The binder covered a surface of a Streptococcus esterase made of an exposed β-strand, the helices flanking it and several nearby loops, much of it hydrophobic or aromatic. The 64-residue minibinder paired its first strand with that target strand and set side chains down on either side.

Target sequence: MVAYHALNFFLQHPDVFTKVIALSGVYDARFFVGDYYNDDAIYQNSPVDYIWNQNDGWFIDRYRQAEIVVCTGLGAWEQDGLPSFYKLKEAFDQKQIPAWFAEWGHDVAHDWEWWRKQMPYFLGHLYL

Starting binder: SDDRLIISFMDKGEMLTVVLERMERDSQGRVSRLTLVYMQPARENDYPVATFEGRTVTLSERHR

Every structure and every verdict on binding here was computed, not measured. Each mutant was built from and compared with the reference, meaning the best design up to that point.

## Mutant 1: R4A

R4A was predicted to improve binding and became the reference. Arg4 had rested against target Val16 and Phe17. Alanine kept the Phe17 contact and the backbone hydrogen bonds to target Thr18 and Lys19, suggesting that the main chain did the important work here.

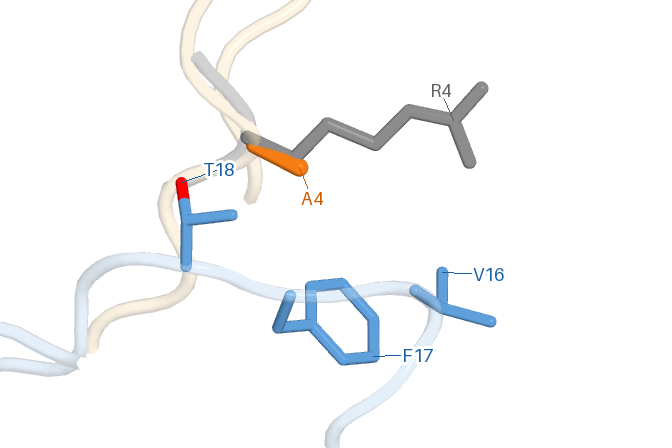
R4A beside target Val16, Phe17 and Thr18, with the old side chain gray, the new one orange and target residues blue. Each close-up shows one of several predicted models, with close polar atoms joined by dashes; a bond that most other predictions lack is treated as absent in the text.

## Mutant 2: S8D and L36I

S8D with L36I ranked far lower, and no reliable complex emerged. Ser8 had paired with the backbone of target Ile21 and Leu23, whereas Leu36 only grazed target Met119 and Leu123. A charge in the paired strand was the likelier problem, though neither mutation was tested alone.

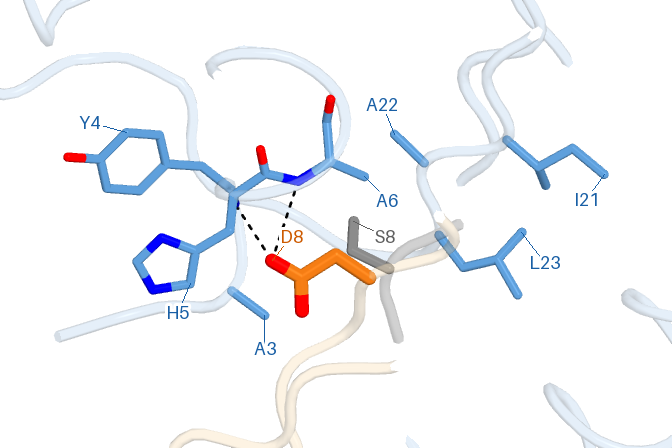
S8D among target His5, Ala6, Ile21 and Leu23.

## Mutant 3: I7F and L59Q

Combining I7F and L59Q was predicted to impair binding severely. Ile7 had touched target Ile21, and Leu59 target Trp112 and Arg116, but the mutant could not be placed confidently. Crowding by the ring or the loss of a hydrophobic leucine could have been responsible.

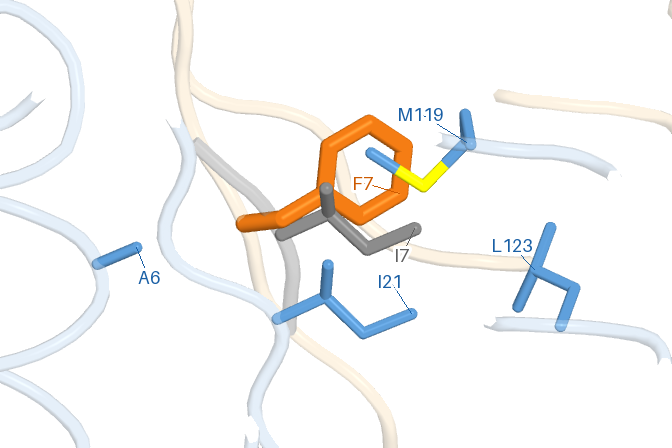
I7F near target Ile21, Met119 and Leu123.

## Mutant 4: I6M and M23N

I6M plus M23N was expected to give a much weaker binder, and its placement was uncertain. Ile6 had sat among target Ala6, Phe9, Phe17 and Val20, while Met23 lay against target Tyr127. Flexible methionine and polar asparagine may each have suited those patches less well.

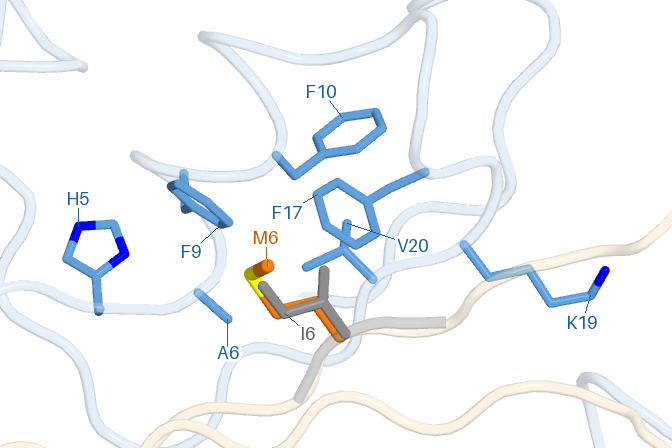
I6M among target Ala6, Phe9, Phe17 and Val20.

## Mutant 5: D3E and M10S

D3E with M10S ranked far higher, and both were carried forward. Glu3 kept the salt bridge to target Lys19 and still touched target Tyr127, though without the hydrogen bond. Met10 had leaned on target His110, while serine only brushed it and target Trp112 and Trp115. Elsewhere, binder Val19, Phe52 and Val57 gained contacts, so the whole interface may have settled differently.

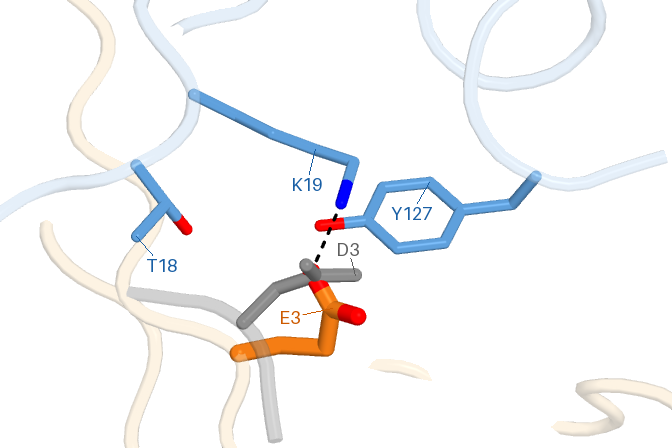
D3E beside target Thr18, Lys19 and Tyr127.

## Mutant 6: S10M

Restoring methionine through S10M was predicted to impair binding greatly, so serine mattered in this background. Met10 reached target Val26, Phe32 and His110, but binder Glu3, Ser8 and Val19 each lost a contact. Reaching into those loops possibly cost a better fit elsewhere.

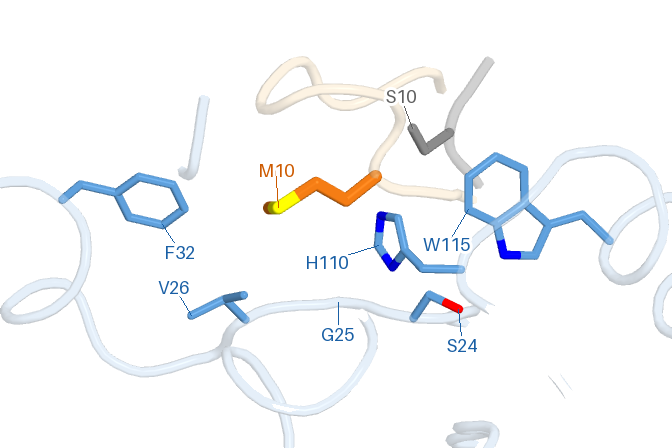
S10M near target Val26, Phe32 and His110.

## Mutant 7: E3D and S10P

The pair E3D and S10P ranked lower. Asp3 regained its hydrogen bond to target Tyr127 and Pro10 met target Ser24, His110 and Trp115, while binder Phe52 and Val57 lost their recently gained contacts. Proline often distorts strands, but its share of the loss was not isolated.

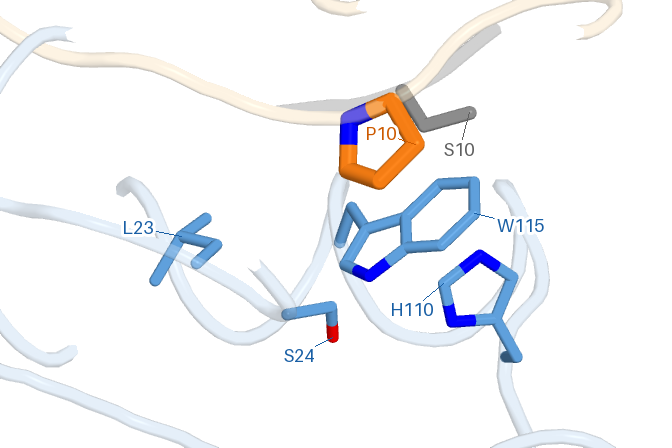
S10P beside target Ser24, His110 and Trp115.

## Mutant 8: F9Y

With F9Y, the design was expected to be a much weaker binder. Tyrosine kept phenylalanine's contacts with target Leu23, Trp115 and Met119 and added Trp112. Binder Leu5, Ser8 and Val19 lost contacts while others formed, hinting that the hydroxyl shifted the fit in this background.

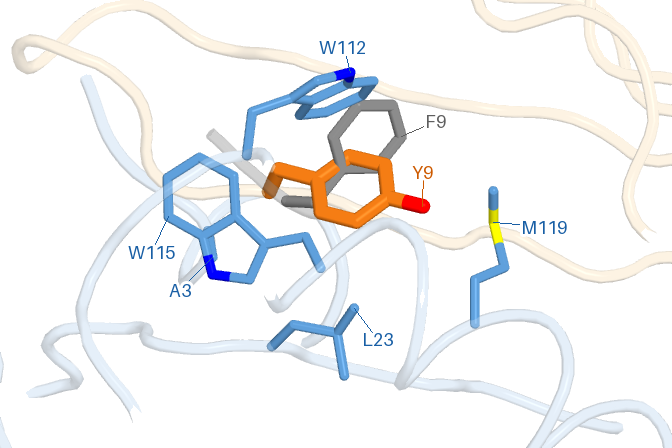
F9Y among target Leu23, Trp112, Trp115 and Met119.

## Mutant 9: D11W

D11W left predicted binding essentially unchanged and was not kept. Aspartate and tryptophan both lay against target Trp112, so the large ring found no new partner.

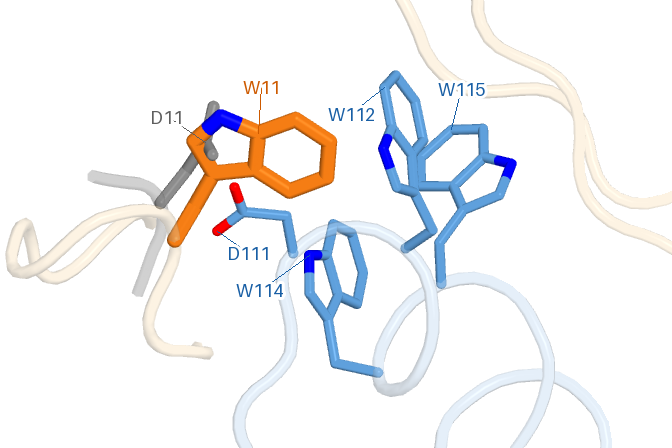
D11W near target Trp112 and Trp115.

## Mutant 10: F9Y and S10M

Together, F9Y and S10M ranked about level with the reference, which stayed in place. Tyr9 touched the same target residues as in the single mutant, but Met10 now lay on target His110 and Trp115 without reaching Val26 or Phe32. That different placement might explain why two separately damaging mutations were tolerated together.

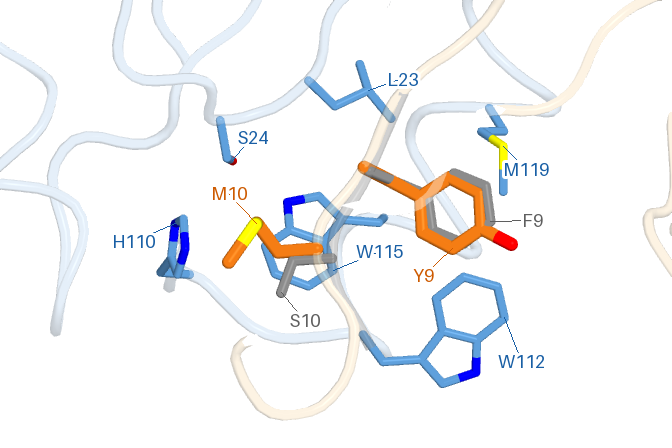
F9Y and S10M near target Leu23, His110, Trp112 and Trp115.

## Mutant 11: L59R

L59R was predicted to impair binding sharply, leaving no trustworthy model of the complex. Leu59 had covered target Met119 and Pro120, a nonpolar stretch of helix that probably offered little to a charged arginine.

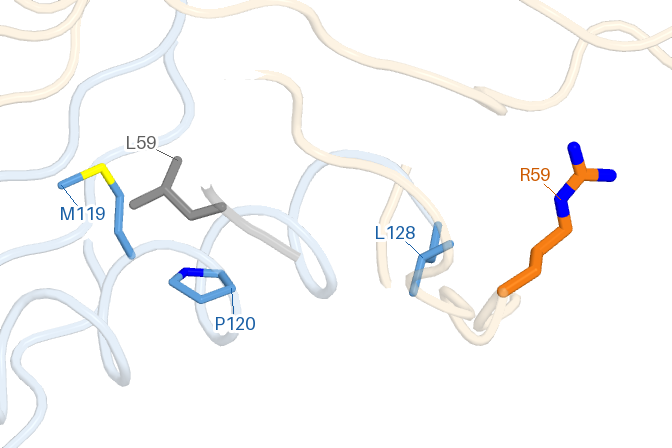
L59R laid onto the earlier design's pose, near target Met119, Pro120 and Leu128.

## Mutant 12: E3R and I6A

E3R with I6A made little difference to the ranking and was set aside. Arg3 lost the salt bridge to target Lys19 and merely grazed target Val16. The new alanine gave up target Phe9 and Val20 but preserved strand pairing. Fresh contacts from binder Ile7 and Thr17 may have compensated.

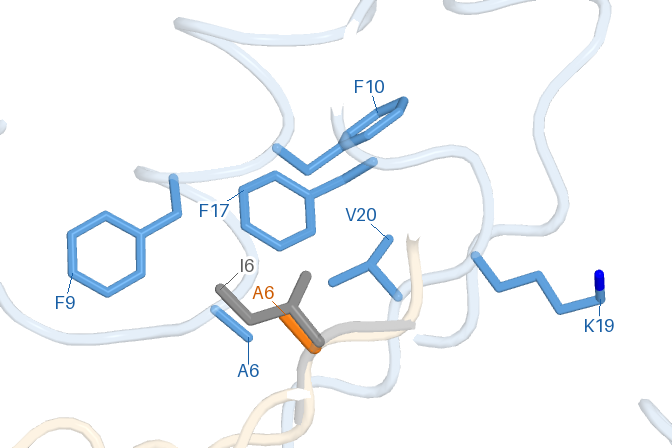
I6A among target Ala6, Phe9, Phe17 and Val20.

## Mutant 13: I6L and D11L

The mutant carrying I6L and D11L ranked far lower. Leu6 traded target Val20 for Phe10, and Leu11 traded target Trp112 for Trp115, while binder Glu3, Ala4 and Val19 lost interactions. Altered branching at position 6 may have disturbed the fit, but the two mutations could not be separated.

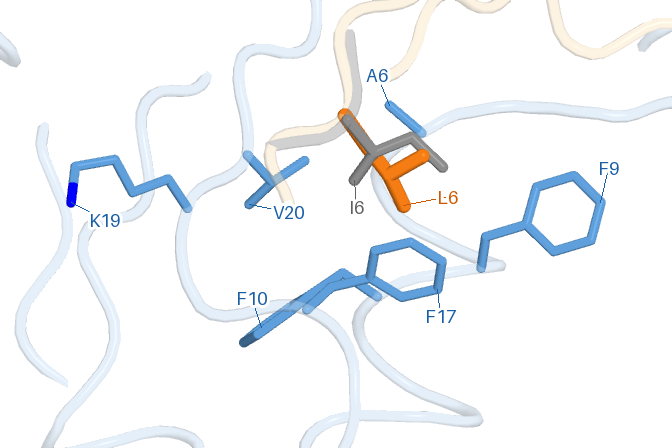
I6L among target Phe9, Phe10, Phe17 and Val20.

## Mutant 14: S8W

S8W was expected to make a far weaker binder, with no convincing bound arrangement. Ser8 had tucked against target His5 and Ala6, hydrogen bonding to the latter's backbone. Tryptophan was probably too large for this gap beside the paired strands.

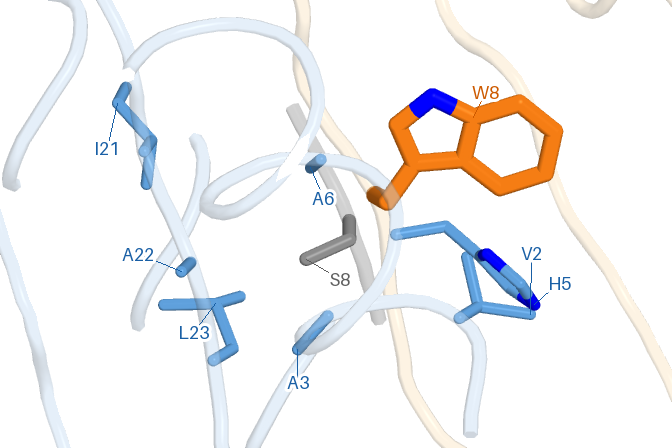
S8W beside target His5, Ala6, Ile21 and Leu23.

## Mutant 15: S10Y and M15P

Introducing S10Y and M15P was predicted to impair binding heavily. Unlike serine, Tyr10 pressed against target Phe32 and His110 and made new backbone hydrogen bonds. Pro15 kept target Tyr4 but lost His5, and binder Thr17 lost its hydrogen bond to that tyrosine's backbone. Proline may have bent the second strand, although the bulky Tyr10 could also have contributed.

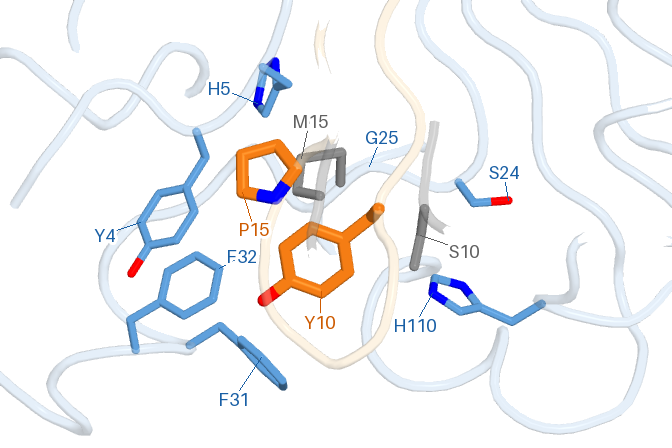
S10Y and M15P near target Tyr4, His5, Phe32 and His110.

## Mutant 16: L5S and L34A

L5S plus L34A ranked far lower and gave no dependable binding mode. Both leucines had touched target Tyr127, and Leu5 also target Lys19. Shortening both presumably stripped hydrophobic support from around that tyrosine.

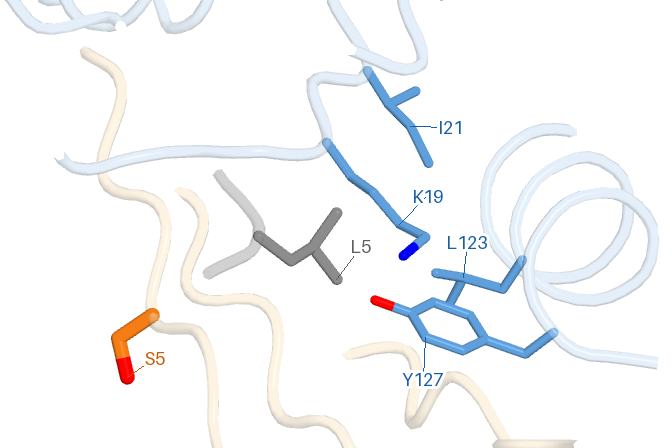
L5S laid onto the earlier design's pose, near target Lys19, Ile21 and Tyr127.

## Mutant 17: S10M and P48I

S10M with P48I was expected to yield a stronger binder and became the reference. Pro48 had made no consistent contact, whereas Ile48 rested on target Trp115. Binder Asp11 and Glu61 also engaged that tryptophan, and Asp11 gained a salt bridge to target Arg116. Met10 only skimmed the surface, as serine had. Since S10M alone had ranked far lower, P48I appeared to make the difference, perhaps partly by freeing its strand of a proline.

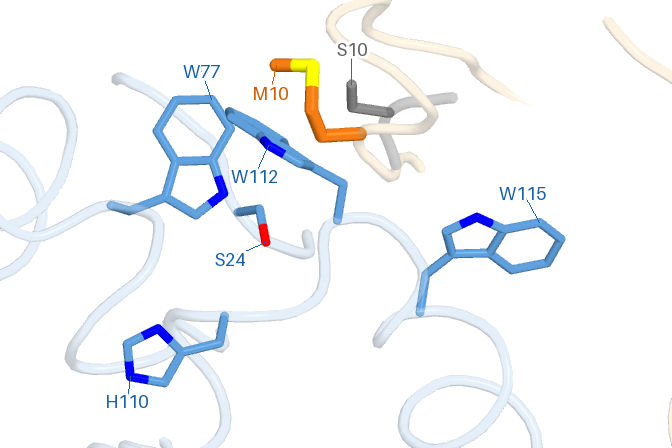
S10M near target Ser24, His110, Trp112 and Trp115.

## Mutant 18: L5W and I6E

L5W combined with I6E was predicted to impair binding drastically, and the complex could not be modelled with confidence. Leu5 had fitted among target Lys19, Ile21 and Tyr127, and Ile6 against target Phe9, Phe17 and Val20. Extra bulk at the first site or buried charge at the second could have explained it.

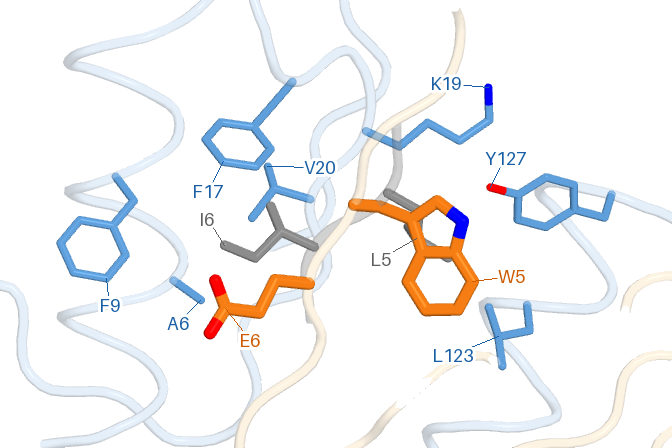
I6E and L5W near target Phe9, Phe17, Lys19 and Tyr127.

## The overall best and what the target favored

Mutant 17 was the best of the series, ranking far higher than the start with a confidently predicted interface. It carried D3E, R4A and P48I, with position 10 back at its original methionine.

Final binder: SDEALIISFMDKGEMLTVVLERMERDSQGRVSRLTLVYMQPARENDYIVATFEGRTVTLSERHR

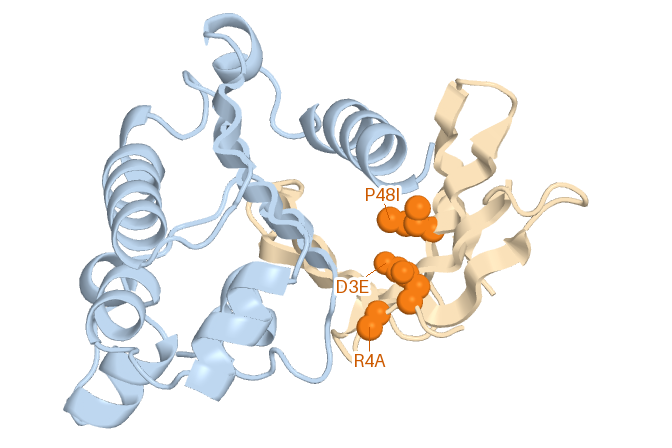
The whole final complex, with the target pale blue, the binder pale orange and the side chains that differ from the start as orange spheres.

The predictions favored backbone pairing from binder positions 4, 6 and 8, with alanine sufficient at 4 and a small serine at 8. Hydrophobic side chains surrounded that pairing: binder Leu5, Met23 and Leu34 on target Tyr127, Ile6 by target Phe17, Ile7 on target Ile21, and Leu59 on target Met119 and Pro120. Binder Phe9 and Ile48 both met target Trp115. Acidic residues at 3, 11 and 61 paired with target Lys19 or Arg116, although those at 3 and 11 had proved replaceable in some mutants, as had Ile6 by alanine.

The predictions disfavored bulk at 8, arginine at 59 and, with less certain attribution, polar or charged replacements in the other hydrophobic patches. Positions 9 and 10 depended on the surrounding sequence and were best judged in combination, since extra contacts alone did not mean stronger predicted binding.